Designing a nanobody against a bacterial transcriptional regulator

The target is a bacterial transcriptional regulator, possibly a single domain of it. The site spans helices and adjoining loops, with a cluster of arginines, an acidic stretch and small hydrophobic patches.

Target sequence: MTGQRTPTVDRGEQAERELGRLLEVGPFAEALRAAIRARGLGLERIRYRLRGRGTSLSLATLSHWQSGRCRPERPESLQALRYLEEILRVPDGSLRRLLGPPRSRGQYHQPAPPLG

Starting nanobody: EVQLVESGGGVVQPGGSLRLSCAASGFTGSTLLSYWYRQAAGIERELIAAIFRSGTTFYVDSVKGRFTISRDNSENTMYLQMNSLRAEDTGLYYCARDDLVEDPGSGDYDFYDSWGQGTLVTVSS

A model of the two together, with the target as the first chain:
């Protein structure tokens, strides 16, 4: 039975060991990636489960969240993230709390925000 | 077909202990993720504890330090030891597991989730 391990299963075990720390301290992208790897689901399966909860999310968006290219900020994306925590079997709020304050959306050339 | 049977629920005083068991039969998958949910009246099911294939465990904050999930792979049985029970622990406790099945065409994994019928825990007084 040696050599029956797949790369996804091997990465899953390592991700499981790191997940507790990443859910505590982030960053969001690494914690999400570890949660997905620990769960062992492909992204299409995750999208299917999200659709069962009335939420639609593209493969590109899920990939960009994992790489840190973008993060959920809109209300519908934050709701999708709540369902994603359930699908990934992590505690409620554990990924959301890693997001920090919302950023301005659609303001590509905006200078530093005013002090508030 | 996987069947899950919970046992060990009952009525207990605050501060008491219960041990829930979840026996699985009909298993055909290769990797197990096992977990306990609970449902109080009028509330959605909440994940409370999980054990991954590696043996790594997670708990929500409300049960951490009081509940322990464990598994006996040789008997295909999962347990939840519940200590220092409180009134807010009252609810229907479900065991669940995901069997990971490799898609032969892509090498990707999917899961088939199985749920028990639930066992009632009442912490009264």
């Amino acid at each position: 039975m040696t050599g029956q391990r797949t790369p996804t299963v091997d990465r899953g075990e390592q991700a499981e060991r790191e997940l507790g720390r990443l859910l505590e301290v982030g960053p969001f992208a690494e914690a999400l990636r570890a949660a997905i790897r620990a769960r062992g689901l492909g992204l299409e399966r995750i999208r299917y489960r999200l659709r069962g909860r009335g939420t639609s999310l593209s493969l590109a968006t899920l990939s960009h969240w994992q790489s840190g290219r973008c993060r959920p900020e809109r209300p519908e994306s934050l709701q999708a993230l709540r369902y994603l925590e359930e699908i990934l079997r992590v505690p409620d709020g554990s990924l959301r709390r890693l997001l920090g304050p919302p950023r301005s959306r659609g303001q590509y050339h905006q200078p530093a925000p005013p002090l508030g | 077909e996987v069947q899950l049977v919970e046992s060990g629920g009952g009525v207990v005083q605050p501060g008491g202990s219960l041990r829930l068991s979840c026996a699985a039969s009909g298993f055909t998958g290769s990797t197990l993720l096992s977990y306990w949910y609970r449902q109080a009246a009028g509330i959605e099911r909440e994940l409370i504890a999980a054990i991954f294939r590696s043996g790594t465990t997670f708990y929500v904050d409300s049960v951490k330090g009081r509940f322990t999930i464990s598994r006996d792979n040789s008997e295909n049985t999962m347990y939840l030891q519940m200590n220092s029970l409180r009134a807010e622990d009252t609810g229907l406790y479900y065991c669940a597991r995901d069997d990971l099945v490799e898609d032969p065409g892509s090498g990707d994994y999917d899961f088939y989730d199985s749920w028990g019928q639930g066992t009632l825990v009442t912490v009264s007084s």

All structures and binding outcomes here are computed predictions, not laboratory measurements. Numbering runs sequentially along each chain, without an antibody scheme.

Initially, the binder's CDR2 loop lies against target Glu16 and Leu19, CDR1 meets target Arg89, and CDR3 reaches target Arg39, Arg45, Arg49 and Arg89. Every replacement is in the binder, and each mutant is compared with the parent sequence, meaning the best design so far.

1. What happens on changing phenylalanine 52 to methionine, arginine 53 to tyrosine, tyrosine 109 to isoleucine and aspartate 110 to glutamine? Predicted affinity falls sharply. In the parent sequence, Phe52 rests against target Glu16, Leu19 and Ala38, and Asp110 forms a salt bridge with target Arg45. Losing the ring or the charge could matter, but the mutant has no reliable modelled position.

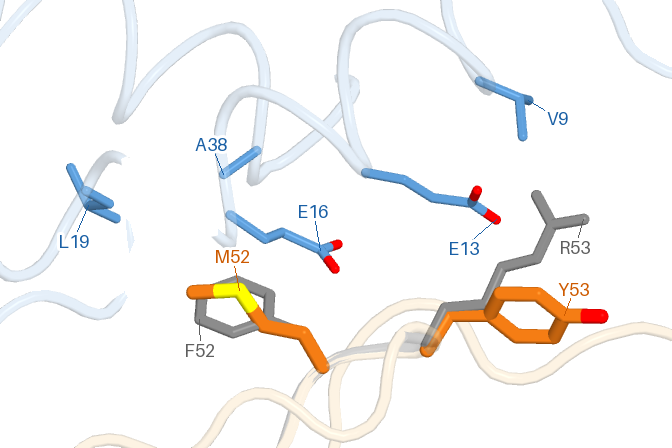
Arginine 53 to tyrosine and phenylalanine 52 to methionine on the parent pose, with old side chains gray, new ones orange, and target Val9, Glu13, Glu16, Leu19 and Ala38 blue. Throughout, dashed lines are the polar contacts of just the one model drawn; only those that persist from model to model count as bonds in the text.

2. How does phenylalanine 52 to serine fare alone? This mutant is expected to be a much weaker binder. Its placement is uncertain, but a small, polar serine probably cannot cover target Leu19 and Ala38 as the CDR2 ring does.

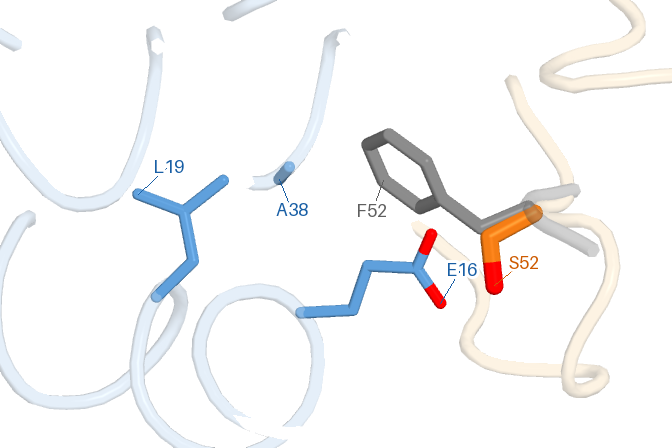
Phenylalanine 52 to serine on the parent pose, with target Glu16, Leu19 and Ala38.

3. What does aspartate 98 to threonine do in CDR3? Predicted affinity decreases. The aspartate pairs with target Arg39 and Arg89. No dependable complex emerges, but neutral threonine cannot form those salt bridges, which suggests that negative charge is useful here.

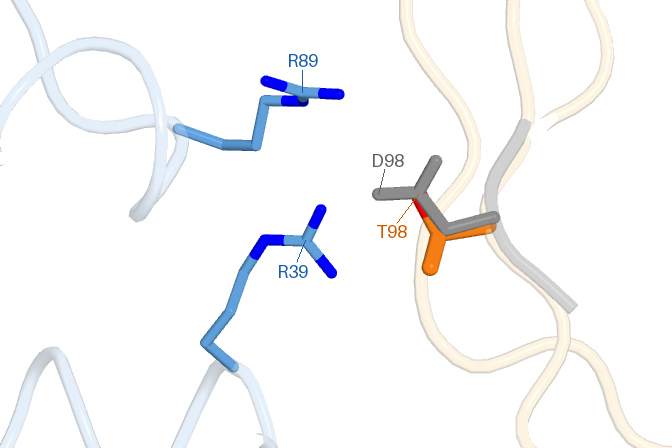
Aspartate 98 to threonine on the parent pose, with target Arg39 and Arg89.

4. What about phenylalanine 52 to tyrosine, arginine 53 to leucine and phenylalanine 111 to glutamine? Together they are expected to hurt greatly. Binder Phe111 lies against target Arg39, Leu41 and Arg49, while binder Arg53 grazes target Val9, Glu13 and Glu16. Lost packing or lost positive charge may be responsible, though the new contacts are uncertain and no replacement is isolated.

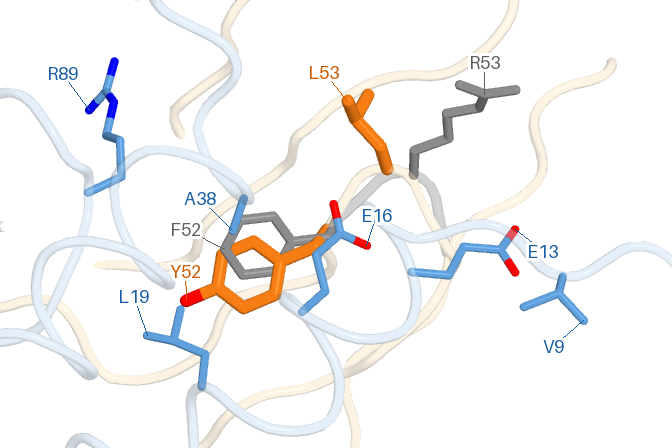
Phenylalanine 52 to tyrosine and arginine 53 to leucine, with target Val9, Glu13, Glu16, Leu19, Ala38 and Arg89.

5. How do arginine 53 to asparagine, threonine 56 to serine and tyrosine 109 to alanine perform? Predicted affinity falls steeply. In the parent sequence, Thr56 touches target Glu16, and Tyr109 brushes target Leu41 and Arg45. Each side chain shrinks, so small losses may add up, but the mutant cannot be placed well enough to tell.

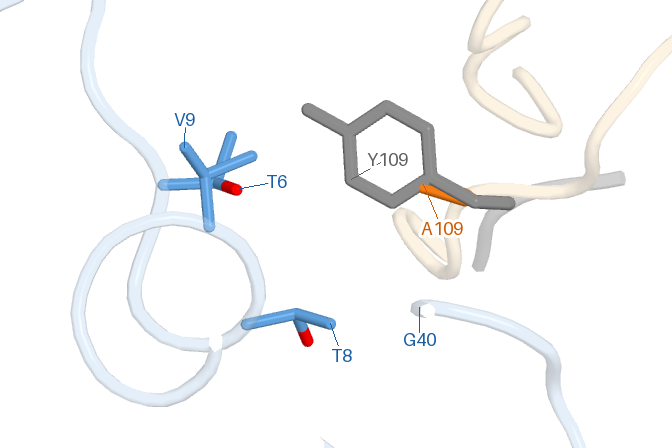
Tyrosine 109 to alanine on the parent pose, with target Thr6, Thr8, Val9 and Gly40.

6. What follows from phenylalanine 52 to histidine, threonine 56 to histidine and tyrosine 109 to threonine? A far weaker binder is expected. Both CDR2 positions originally contact target Glu16, and the new arrangement is unresolved. Histidine keeps a ring at 52, but perhaps one too small and polar for target Leu19.

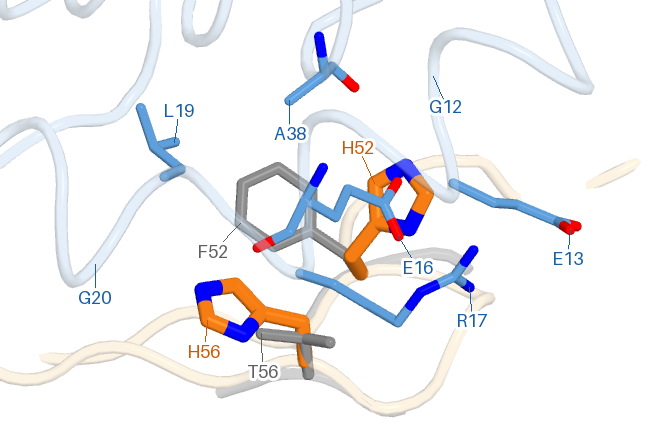
Threonine 56 to histidine and phenylalanine 52 to histidine on the parent pose, with target Gly12, Glu13, Glu16, Arg17, Leu19, Gly20 and Ala38.

7. What if phenylalanine 52 to histidine comes with arginine 53 to tyrosine and leucine 100 to tryptophan? Predicted affinity again decreases greatly. Binder Leu100, in CDR3, only skims target Arg39, and where the bulky tryptophan would sit is unclear. Histidine at 52 is a recurring suspect, though its companions could also contribute.

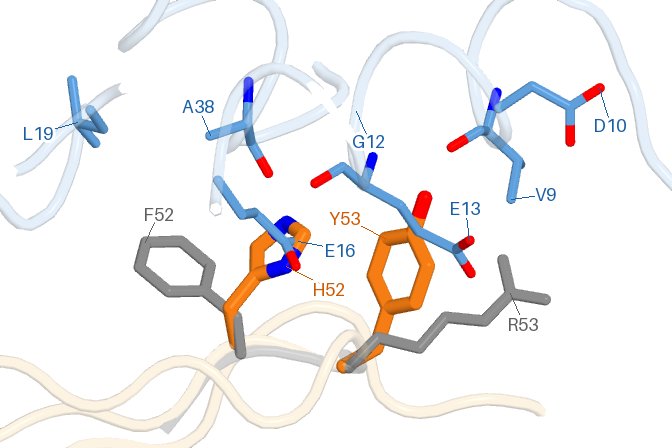
Phenylalanine 52 to histidine and arginine 53 to tyrosine on the parent pose, with target Val9, Asp10, Gly12, Glu13, Glu16, Leu19 and Ala38.

8. What comes of leucine 33 to aspartate, phenylalanine 58 to threonine, tyrosine 109 to asparagine and phenylalanine 111 to glutamate? The set is expected to hurt badly. Acids replace binder Leu33, which leans on target Arg89, and binder Phe111, which covers target Leu41 and nearby arginines. The complex is poorly defined, but added negative charge apparently does not make up for lost hydrophobic surface.

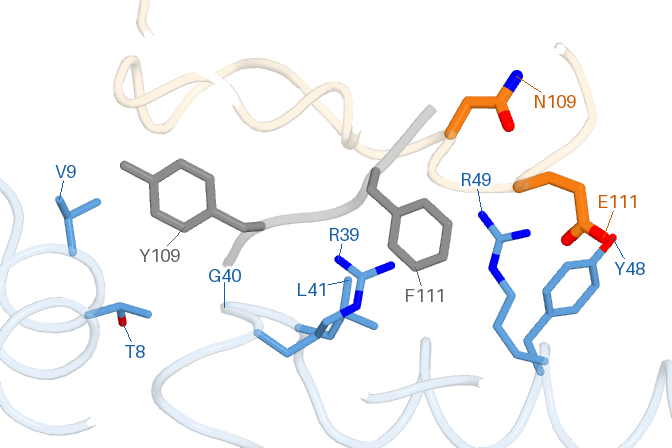
Phenylalanine 111 to glutamate and tyrosine 109 to asparagine on the parent pose, with target Thr8, Val9, Arg39, Gly40, Leu41, Tyr48 and Arg49.

9. How about phenylalanine 52 to glutamine, serine 54 to aspartate and leucine 100 to threonine? Predicted affinity falls a long way. Binder Ser54 hydrogen-bonds to target Glu16, which an aspartate might repel, and the ring at 52 is also gone. Without a trustworthy pose, both explanations remain inferences.

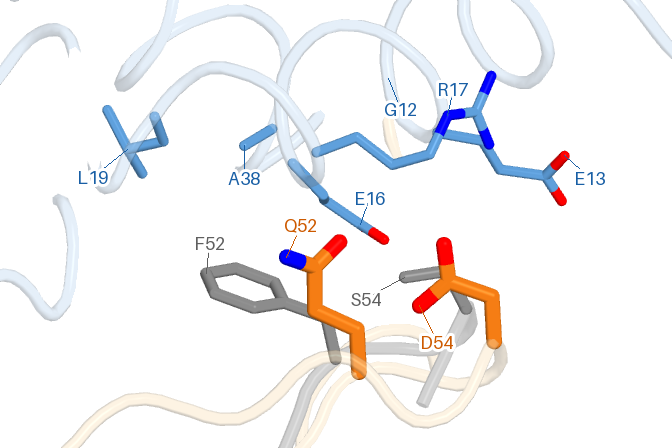
Phenylalanine 52 to glutamine and serine 54 to aspartate on the parent pose, with target Gly12, Glu13, Glu16, Arg17, Leu19 and Ala38.

10. What does phenylalanine 52 to asparagine do by itself? It is expected to hurt severely. As with serine, the binder finds no convincing position, reinforcing the inference that a short polar group cannot replace a ring beside target Leu19.

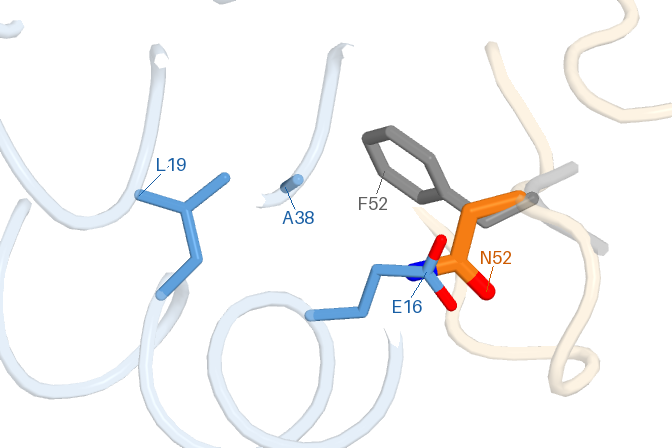
Phenylalanine 52 to asparagine on the parent pose, with target Glu16, Leu19 and Ala38.

11. Where do phenylalanine 52 to arginine, threonine 56 to valine, aspartate 99 to serine and leucine 100 to arginine lead? The mutant is expected to be a much weaker binder. Binder Asp99 has no stable target contact, but the set removes the ring at 52 and makes the binder more positive opposite an arginine-rich site. Either might explain the result, as the new contacts are unknown.

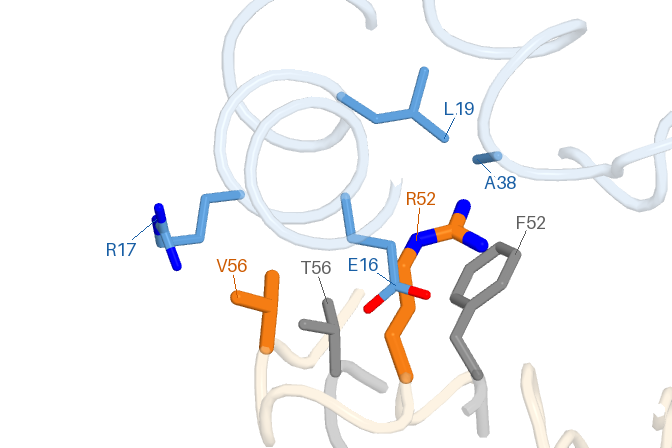
Phenylalanine 52 to arginine and threonine 56 to valine, with target Glu16, Arg17, Leu19 and Ala38.

12. What about leucine 32 to tyrosine, phenylalanine 58 to alanine, glutamate 102 to tyrosine and aspartate 113 to glutamate? Predicted affinity rises sharply, and this mutant becomes the parent sequence. In CDR3, Asp113 has no lasting contact, whereas Glu113, one carbon longer, forms salt bridges with target Arg39, Arg49 and Arg89. That reach is a plausible cause, though it is not tested alone. In CDR2, Phe58 grazes target Leu19 and Gly20, whereas Ala58 sits against target Pro91. Neither new tyrosine engages the target steadily. Backbone hydrogen bonds appear from binder Leu47 to target Asp92 and from binder Arg53 to target Glu16, while that from binder Phe111 to target Arg49 disappears.

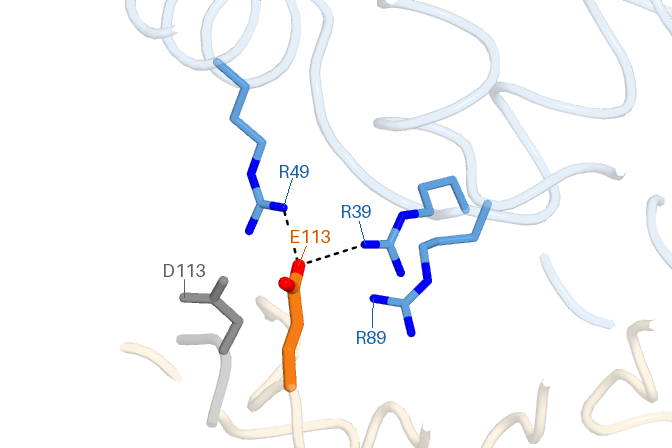
Aspartate 113 to glutamate, with target Arg39, Arg49 and Arg89.

13. How does tyrosine 109 to aspartate fare? Predicted affinity decreases, so the tyrosine stays. This CDR3 ring now lies against target Thr6 and Val9, and aspartate trades that packing for a backbone hydrogen bond to target Arg45. Binder Tyr32 gains contacts with target Ala38 and Arg39, but binder Tyr37 and Arg53 lose hydrogen bonds. The losses seem to outweigh the gains.

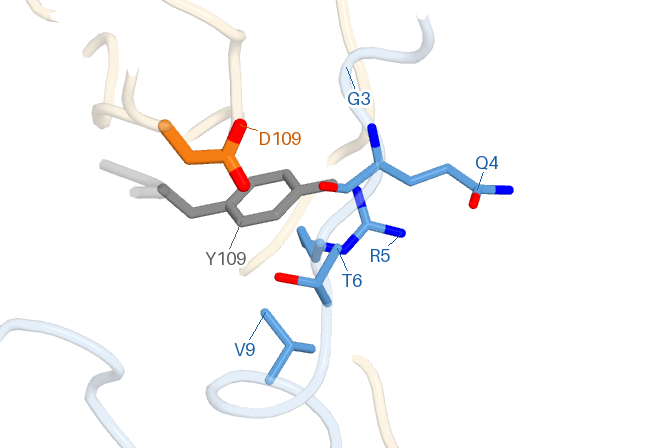
Tyrosine 109 to aspartate, with target Gly3, Gln4, Arg5, Thr6 and Val9.

14. What does phenylalanine 52 to tyrosine do alone? It is expected to help, and joins the parent sequence. Tyrosine keeps a ring against target Glu16 and adds a hydrogen bond to the backbone of target Arg89, although binder Tyr37 loses its bond to that arginine. Adding a hydroxyl while retaining the ring probably explains the gain. Mutant 4 may therefore have suffered from its other replacements or its different background.

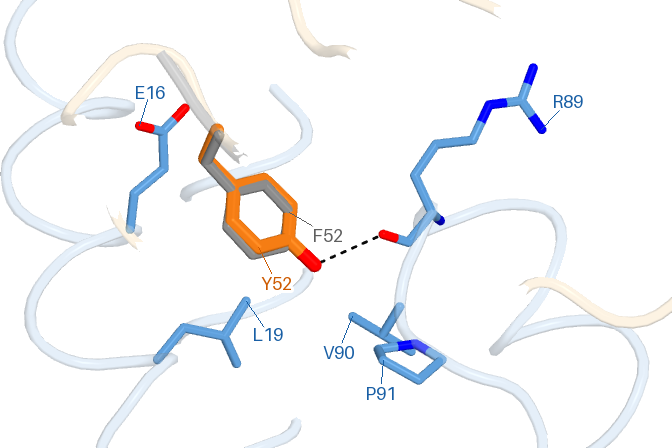
Phenylalanine 52 to tyrosine, with target Glu16, Leu19, Arg89, Val90 and Pro91.

15. What follows from leucine 33 to proline, leucine 100 to proline and aspartate 103 to valine? Predicted affinity increases, and all three are carried forward. Beforehand, binder Leu33 and Leu100 touch target Arg89 and Val9 respectively, yet none of the new residues holds a target contact. Binder Tyr37 regains its hydrogen bond to target Arg89. The prolines might favor useful loop shapes, but the contacts explain little.

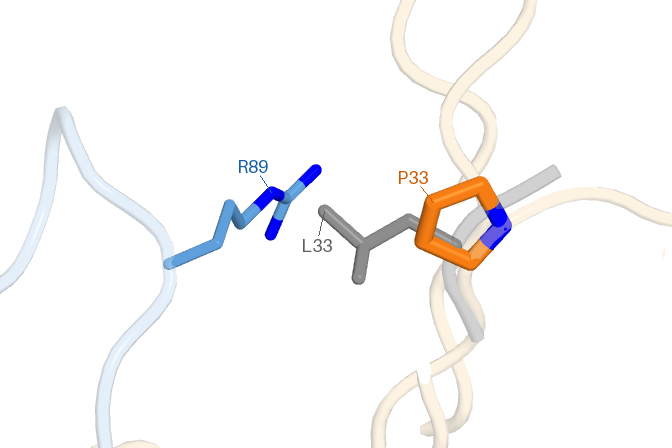
Leucine 33 to proline, with target Arg89.

16. How do alanine 50 to serine, serine 54 to glutamine and tyrosine 109 to methionine perform? Predicted affinity is essentially unchanged, and the parent sequence is kept. Binder position 50 stays marginal, while Gln54 still lies against target Glu13 and Glu16, exchanging a side-chain bond to Glu16 for one to the Glu13 backbone. Binder Gly55 and Thr56 gain hydrogen bonds to target Glu16. Binder Met109 touches target Gly40, where tyrosine bonds to the backbone. These exchanges appear to balance.

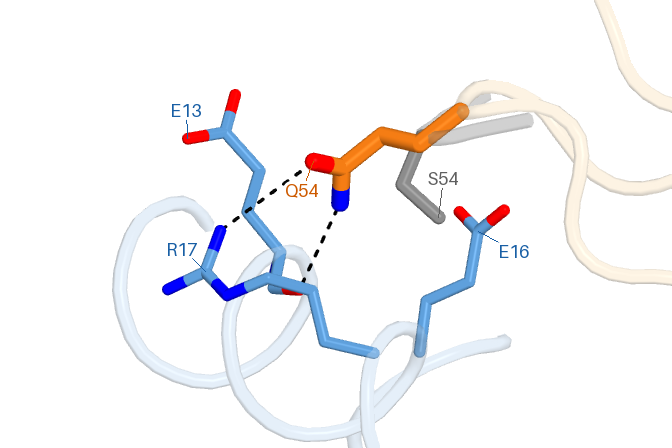
Serine 54 to glutamine, with target Glu13, Glu16 and Arg17.

17. What comes of arginine 53 to tyrosine, threonine 56 to serine and phenylalanine 111 to arginine? A far weaker binder is expected, and the parent sequence stands. Binder Tyr53 touches target Glu16 but lacks arginine's salt bridge to target Glu13. Binder Arg111 loses the ring's packing against target Arg39 and Leu41, perhaps through charge repulsion. The nanobody shifts, and its Ser56 bonds to the backbone of target Gly20. No single replacement can be blamed.

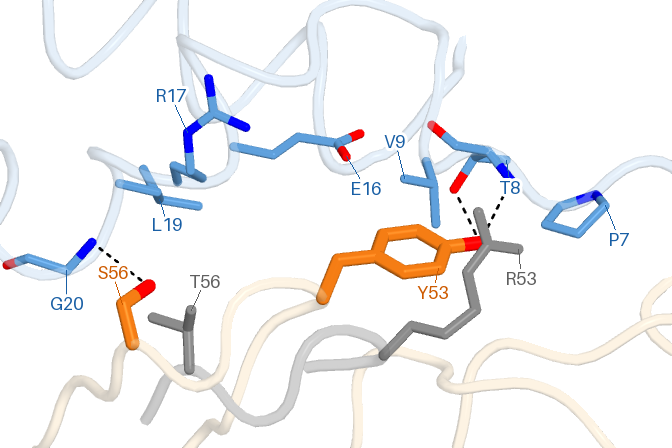
Arginine 53 to tyrosine and threonine 56 to serine, with target Pro7, Thr8, Val9, Glu16, Arg17, Leu19 and Gly20.

The best design overall is mutant 15, which also carries the replacements of mutants 12 and 14. Its interface is confidently modelled, and it is expected to be a much stronger binder than the starting nanobody.

Final sequence: EVQLVESGGGVVQPGGSLRLSCAASGFTGSTYPSYWYRQAAGIERELIAAIYRSGTTAYVDSVKGRFTISRDNSENTMYLQMNSLRAEDTGLYYCARDDPVYVPGSGDYDFYESWGQGTLVTVSS

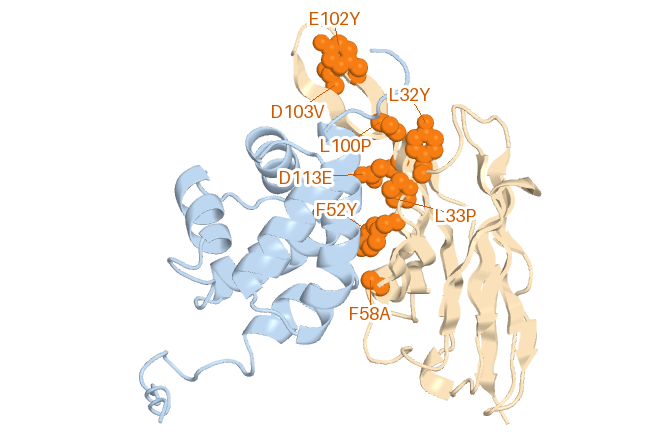
The whole final complex, with the target pale blue, the binder pale orange and side chains that differ from the start as orange spheres.

What does this target want from a binder? The predictions favor CDR3 acids that reach its arginines: binder Asp98 for target Arg39 and Arg89, binder Asp110 for target Arg45 and Arg49, and binder Glu113 for target Arg39, Arg49 and Arg89. Beside them, binder Phe111 supplies hydrophobic cover for target Leu41.

In CDR2, they favor a six-membered aromatic ring at 52, preferably tyrosine, which meets target Glu16 and Leu19 and bonds to the target's Arg89 backbone. A positive residue at 53 and a neutral hydrogen-bonding one at 54 appear to suit target Glu13 and Glu16. The binder's framework contributes too, with Leu47 and Val60 against the target loop around Pro91 and Tyr37 bonded to target Arg89.

The predictions argue against short polar residues at binder position 52, removing the charge at 98, and aspartate at 109. Replacing binder Arg53 or Phe111 also looks risky, although that evidence comes only from combined replacements. Negative charge seems to pay where it reaches the target's arginines without sacrificing aromatic packing.